Binding this site on an ACR family protein from Gammaproteobacteria means dealing with several kinds of chemistry at once. A helix, some strands and their neighbouring loops present aromatic rings and prolines alongside acidic and basic side chains, so a binder has to cover greasy surface without leaving polar groups buried and unpaired.

Target sequence: MPRLLRRLAVLTALLLGSGLAAASDHWVELAGERFQVEIAATEAQRARGLMYRERLEPGHGMLFIHDWFGPQAYWMKNTRIPLDILYFDEQRRLVSQHRDVPPCRTRDCPVYPSGAPARYVLELNAGEAARLGVAEGAELRFGPGIPAAAE

Starting minibinder, 68 residues: DELEEEVMNITFQLMPVVMKLNPDYQISGVEPELEEDGDVRVLIVTITLVNEKGEEIEIKYRVHGFFL

Structure prediction before any mutation:
């Protein structure tokens, strides 16, 4: 085997491992269960969210971190999968939730407001909030390396 | 245009949510505003409420999911 082909195989394996490690580097815990999360901490990341995703892996989600504590609203425009949207305050306590939010590919998409001030938003596959039985006041615990909220 | 229709549709969806949470108040003003942050926009909807005594409060919603 040529030296070049062996180096390519090693690099491919490292890239695959690196991708999986990056996906598993951040987690949150809700109702005793861990979810691997992508972080949306900039305005561009929050605005994109999970748009155009054809699937979200089981046990995965997206954590939105806002630099302003106040009423937030998300809509599902260009979102292709159904989601649960969970809103948390500065103490990481659940303040509201929207379960089984349908995809939207039209221009007339519903909005899903927090109702109360929120600092964090967690988006999961639809059905997870019901399966976990989460209610107002449920604690969201952060794993290591999650960026701090700006002031 | 299409953006203006989306802004108004979102604004109208927020009004009843705000009224339900503030039953002793009525809406006295609504102001949608698009803030730009680089290549994205955030819709800010300011809803002014007033009670029978003339006391005012403001509720600001940040609505996410807008791109330039």
């Amino acid at each position: 085997m040529p030296r070049l082909l062996r180096r390519l195989a090693v690099l491919t394996a490292l890239l695959l491992g690196s991708g999986l490690a990056a996906a598993s580097d951040h987690w949150v815990e809700l109702a005793g269960e861990r979810f691997q999360v992508e972080i949306a901490a900039t305005e561009a990341q929050r605005a994109r969210g999970l748009m155009y995703r054809e699937r979200l892996e089981p046990g995965h989600g997206m954590l939105f971190i806002h630099d302003w504590f106040g009423p937030q609203a998300y809509w599902m425009k260009n979102t292709r999968i159904p989601l649960d949207i969970l809103y948390f305050d500065e103490q990481r306590r659940l303040v509201s939730q929207h379960r089984d939010v349908p995809p939207c590919r039209t221009r007339d998409c519903p909005v899903y407001p927090s109702g109360a001030p929120a600092r964090y938003v967690l988006e999961l596959n639809a059905g997870e909030a019901a399966r976990l039985g989460v209610a107002e006041g449920a604690e969201l615990r952060f794993g290591p390396g999650i960026p701090a909220a700006a002031e | 245009d299409e953006l203006e229709e989306e802004v108004m549709n979102i604004t109208f969806q927020l009004m009843p949510v705000v009224m339900k949470l503030n039953p002793d108040y009525q809406i006295s003003g609504v102001e949608p505003e698009l803030e730009e942050d680089g290549d994205v926009r955030v819709l800010i909807v300011t809803i002014t409420l007033v009670n029978e005594k003339g006391e005012e409060i403001e509720i600001k919603y940040r609505v996410h999911g807008f791109f330039l």

All structures and binding changes here are computed predictions for each variant, not measurements. Each design is made from, and compared with, the best binder so far, which I call the parent sequence.

## Design 1: R62V and H64A

Binder R62, in strand 3, lies against target W68 and pairs its backbone with target P71 and A73. Binder H64 also pairs with that alanine and hydrogen bonds to target E43 and Q72. With R62V and H64A in place, predicted binding falls sharply.

V62 still touches target W68 and A64 finds target A47 and W75, but the original hydrogen bonds are gone. Lost strand pairing is a likely cause.

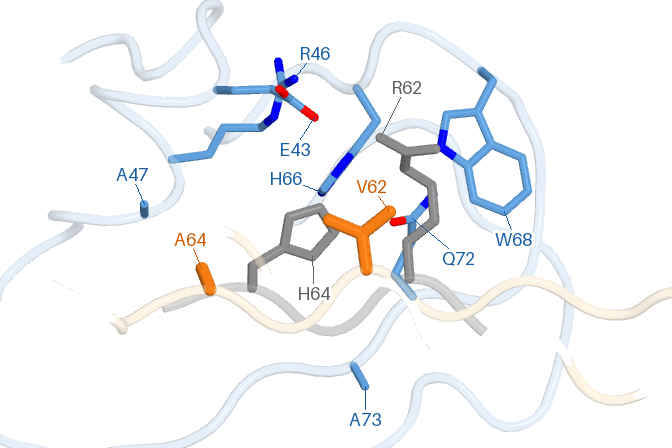
H64A and R62V, with old side chains in gray, new ones in orange, and target residues including E43, W68, Q72 and A73 in blue. Only one of the repeated predictions is pictured each time, with dashes for its possible hydrogen bonds; the text follows the consensus of the predictions, so the two can differ.

## Design 2: E5D and V40L

Binder E5, in helix 1, forms a salt bridge with target R107, while binder V40, in strand 2, sits against target E43, A44 and A47. Per the model, E5D with V40L probably lowers affinity.

D5 has no lasting contact, and L40 keeps only target A44. Aspartate may be too short for the bridge, and leucine may fit the target helix less well.

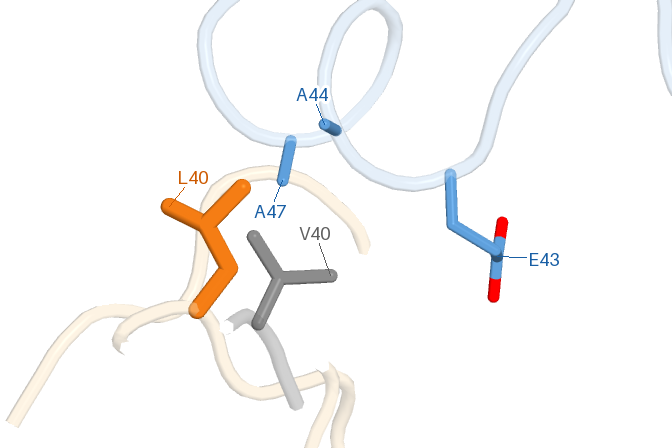
V40L beside target E43, A44 and A47.

## Design 3: E2Y and R62V

Binder E2 rests on target R107, and binder R62 on target W68. Predicted binding after E2Y and R62V is weaker.

Both contacts survive, as does the backbone pairing at position 62, so valine need not break it. Binder H64 loses its hydrogen bond to target E43, but the mutated residues' own contacts don't explain the drop.

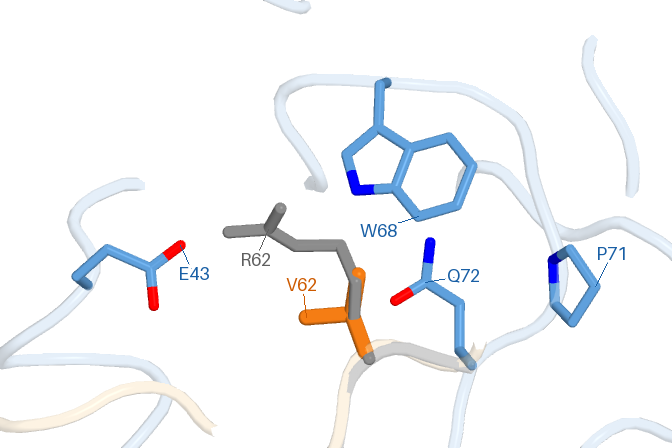
R62V near target E43, W68, P71 and Q72.

## Design 4: L14V and F67Q

Binder L14, in the helix, touches target P113, and binder F67, in the tail, covers target A47, R48 and M51. If you make L14V and F67Q, modelled binding goes down.

V14 no longer holds a contact, and Q67 only grazes target M51 and Y52. Either loss of hydrophobic packing could be responsible.

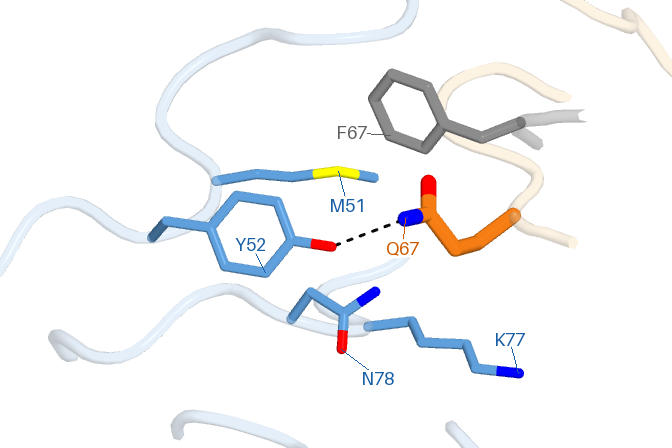
F67Q near target M51 and Y52, with the old binder laid onto the new pose.

## Design 5: V17F and H64N

Binder V17 touches target P113 from the helix. Binder H64, just past strand 3, lies against target H66 and Y74 and bonds to target E43 and Q72. With V17F and H64N in place, predicted binding rises, and both join the parent sequence.

F17 spreads across target P113, S114 and G115, while N64 keeps target Q72, A73 and Y74 as partners. Broader coverage of the loop, a more compact polar residue at 64, or both may account for the gain.

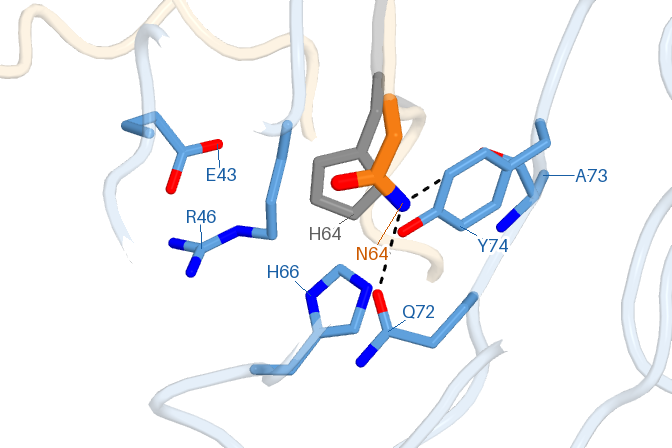
H64N among target H66, Q72, A73 and Y74.

## Design 6: F17R and R62G

Binder F17 covers the target loop around P113. Binder R62 now has a salt bridge to target E43 in addition to its packing and strand pairing. Per the model, F17R with R62G probably lowers affinity a great deal.

No reliable bound arrangement emerges, so there are no contacts to read. On general grounds, glycine could loosen the strand, and arginine is a poor substitute for a nonpolar ring.

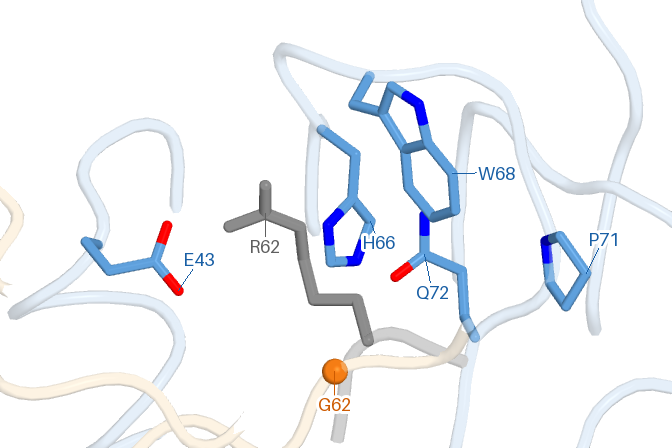
R62G near target E43, W68 and P71, with the variant laid onto the earlier design's pose.

## Design 7: I10L and V42D

Binder I10, in the helix, nestles against target W75 and V111, and binder V42, in strand 2, touches target E43. Computed binding after I10L and V42D is much weaker.

The model cannot place this binder with confidence. An aspartate beside target E43 would plausibly be repelled, though leucine's different branching may also matter.

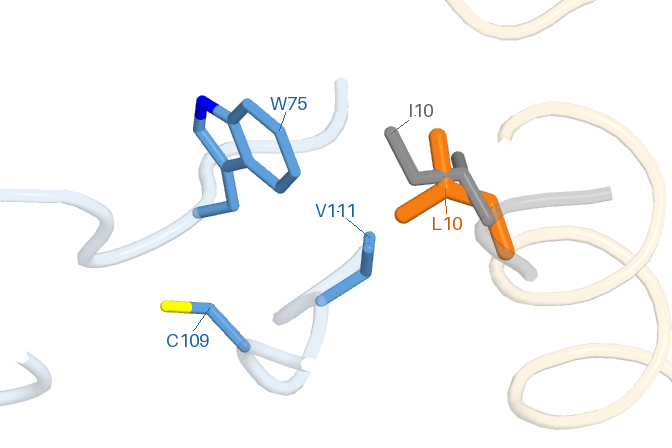
I10L near target W75, C109 and V111, with the variant superimposed on the earlier design's pose.

## Design 8: F17N and N64F

Binder F17 spans target P113 to G115, and binder N64 hydrogen bonds to target Q72 and A73. If you make F17N and N64F, predicted binding goes down steeply.

N17 retains only target P113. F64 touches target R46, A47, H66 and Y74 but lacks the Q72 bond, and binder R62 stops pairing with target P71. The ring may be gaining contacts at the expense of the strand's alignment.

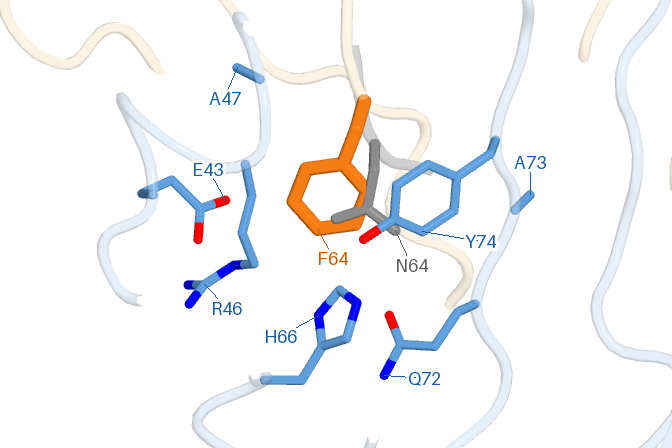
N64F among target R46, A47, H66 and Y74.

## Design 9: I10W and N64Y

Binder I10 lies on target W75 and V111, and binder N64 on target Y74. With I10W and N64Y in place, expected binding falls a long way.

The binder's placement becomes uncertain. Both mutations add bulk where the proteins already meet, so crowding is a reasonable guess.

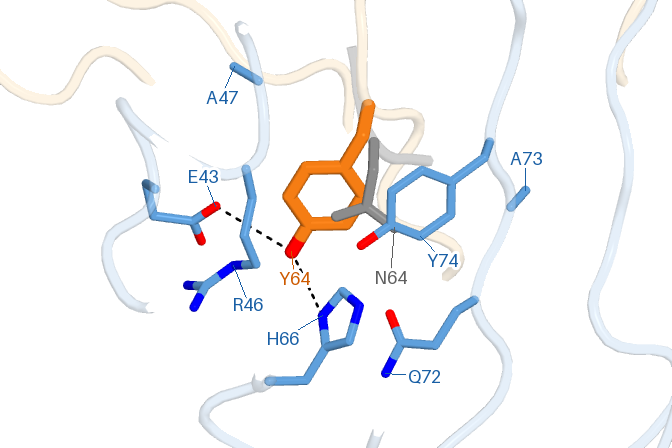
N64Y with target R46, H66, Q72 and Y74.

## Design 10: Y61V and N64M

Binder Y61, in strand 3, touches target P71, Q72 and P113 and bonds to the backbone of target S114. Binder N64 bonds to target Q72. Per the model, Y61V with N64M probably cuts affinity severely.

V61 reaches only target P71, and M64 lies against target R46, H66 and Y74 without the Q72 bond. Losing tyrosine's span between two target segments is likely costly, although methionine may share the blame.

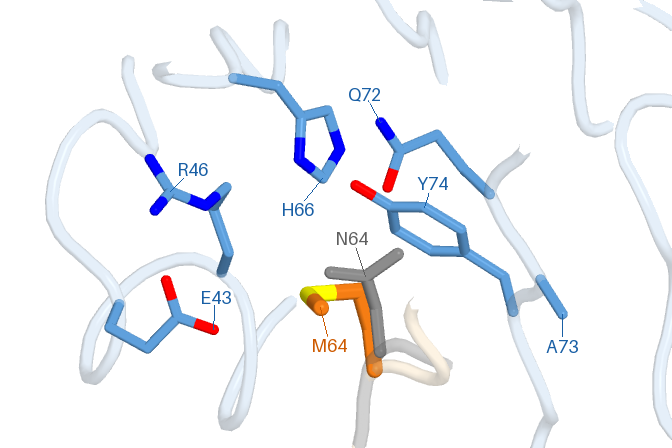
N64M beside target R46, H66, Q72 and Y74.

## Design 11: V40I and V63A

Binder V40 contacts target E43 and A44, and binder V63, in strand 3, sits on target A73. Predicted binding after V40I and V63A is far weaker.

I40 shifts to target A44 and A47, while A63 hardly reaches target A73. Binder E6, F17 and Y61 also lose contacts, suggesting that small changes in the sheet can disturb how the whole binder sits.

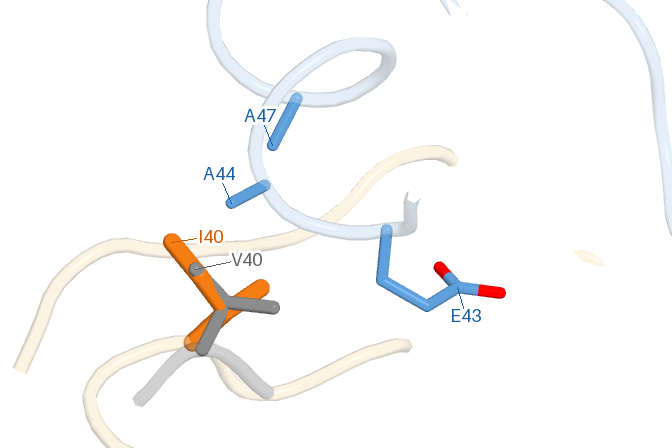
V40I next to target E43, A44 and A47.

## Design 12: D37R and F66N

Binder D37, in strand 1, sits close to target E43, and binder F66, in the tail, touches target M51. If you make D37R and F66N, modelled binding goes up, and both mutations are carried forward.

R37 forms salt bridges with target E43 and D67, whereas N66 just brushes target A47. Turning repulsion between acids into attraction is the likeliest explanation, though neither mutation is tested alone.

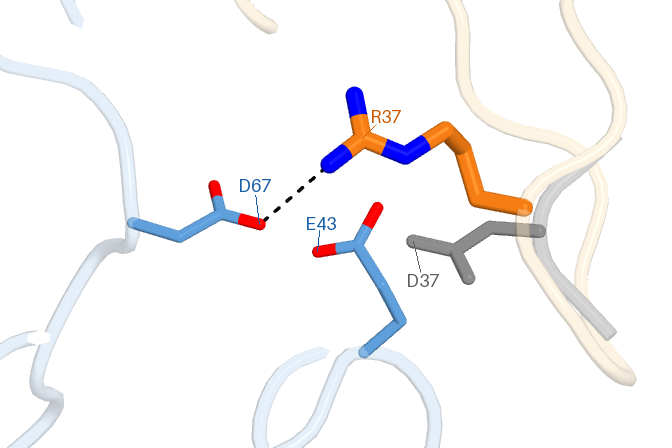
D37R with target E43 and D67.

## Design 13: E2G and K60Y

In this parent sequence, binder E2 forms a salt bridge with target R107, and binder K60, in strand 3, leans on target W68. With E2G and K60Y in place, predicted binding falls heavily.

Y60 keeps its contact, but G2 scarcely meets target R107, and binder R37 loses its bridge to target D67. The lost charge pairs may be responsible, and glycine could also fray the helix.

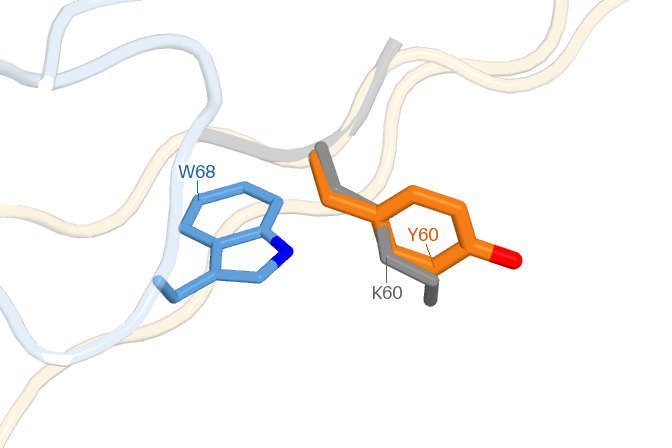
K60Y beside target W68.

## Design 14: M8L and K53D

Neither binder M8, in the helix, nor binder K53, in a loop, has a persistent target contact. Per the model, M8L with K53D probably leaves affinity about the same, and the parent sequence stays as it is.

L8 and D53 don't engage the target either, which presumably explains the tolerance.

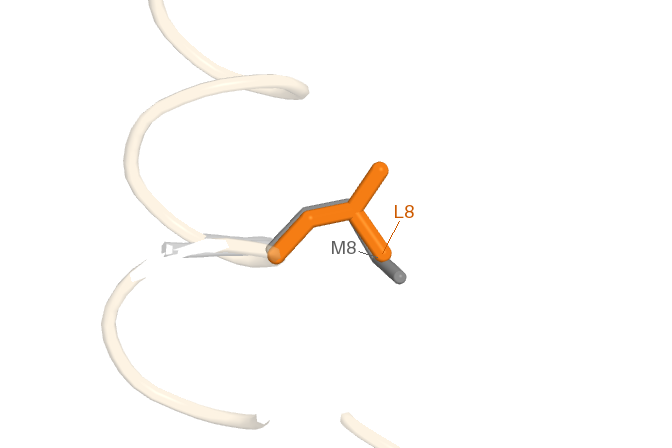
M8L, with no target residue close enough to be drawn.

## Design 15: F17A and N64H

Binder F17 now covers target P113 and G115, while binder N64 touches target R46 and Y74 and bonds to that arginine's backbone. Computed binding after F17A and N64H is weaker.

A17 only skims target P113. H64 bonds to target Q72, A73 and W75 but gives up R46. Since histidine remains well connected, the missing phenyl ring may matter more, although the two effects aren't separated.

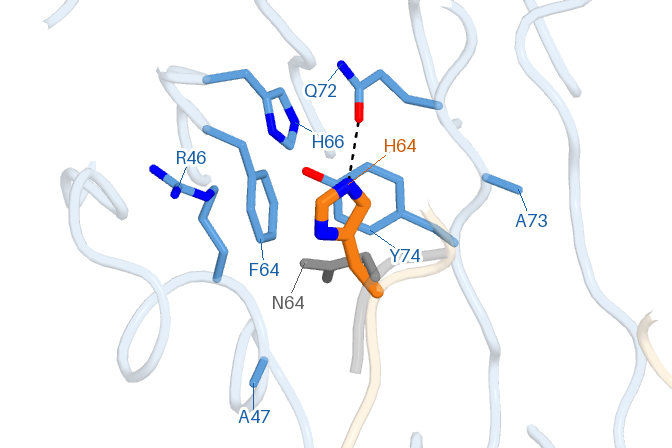
N64H among target R46, H66, Q72, A73 and Y74.

## Design 16: N9S and L21Q

On the binder helix, N9 makes glancing contact with target D108 and C109, and L21 rests on target G115. If you make N9S and L21Q, predicted binding goes up, and both enter the parent sequence.

S9 hydrogen bonds to target D108. Q21 keeps the packing on target G115 and bonds to its backbone, as binder Y61 again does. Both mutations plausibly help by giving the loop's polar groups partners.

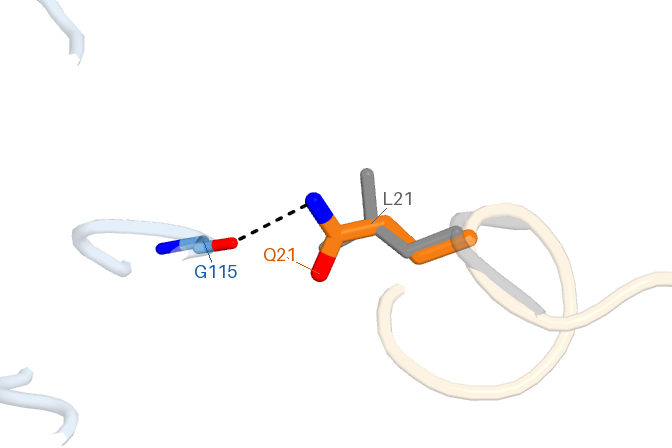
L21Q beside target G115.

## Design 17: Q13L and R37M

Binder Q13 reaches from the helix to bond with the backbone of target C109 and V111, and binder R37 has a salt bridge to target D67. With Q13L and R37M in place, predicted binding falls sharply.

L13 merely touches target P110, and M37 target E43. Neither nonpolar side chain can replace the lost polar interactions, which probably explains the result.

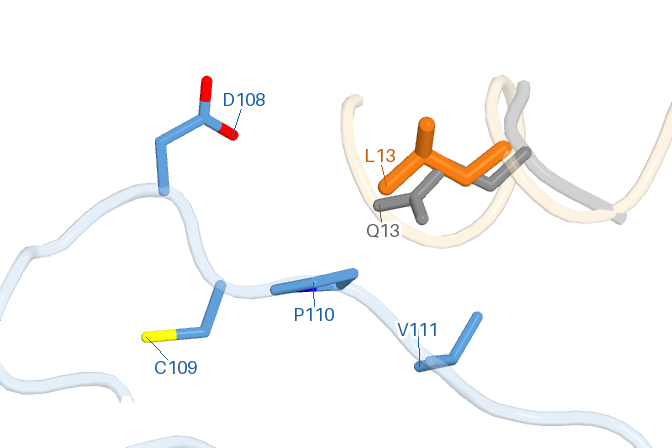
Q13L near target C109, P110 and V111.

## The resulting binder

Design 16 is the best overall, with predicted binding far better than the start. It carries N9S, V17F, L21Q, D37R, H64N and F66N.

Final sequence: DELEEEVMSITFQLMPFVMKQNPDYQISGVEPELEERGDVRVLIVTITLVNEKGEEIEIKYRVNGNFL

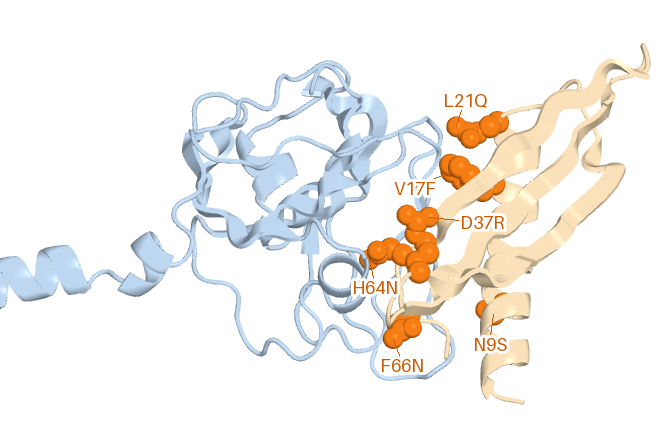
The whole final complex, with the target in pale blue, the binder in pale orange and side chains that differ from the start as orange spheres.

## What this target wants

Mutations come in pairs throughout, so preferences at single positions are inferences. Along the target loop from R107 to G115, the predictions favor a binder helix with hydrophobic I10 and L14 and an aromatic F17. They also favor hydrogen bonding side chains at binder positions 9, 13 and 21, and glutamates near target R107.

Against target P71 to Y74, they favor intact backbone pairing through binder R62 and N64, supported by a large aromatic at 61 and valine at 63. Near the target's acidic E43 and D67, they favor a positive charge at binder position 37 and valines at 40 and 42. In the tail, the favored binder keeps F67, which ends up on target W75, but does without a ring at 66.

The predictions argue against bulky or nonpolar replacements at binder position 64, small or polar residues at 17, acids facing target E43, glycine at contact positions, and trading polar interactions for packing alone.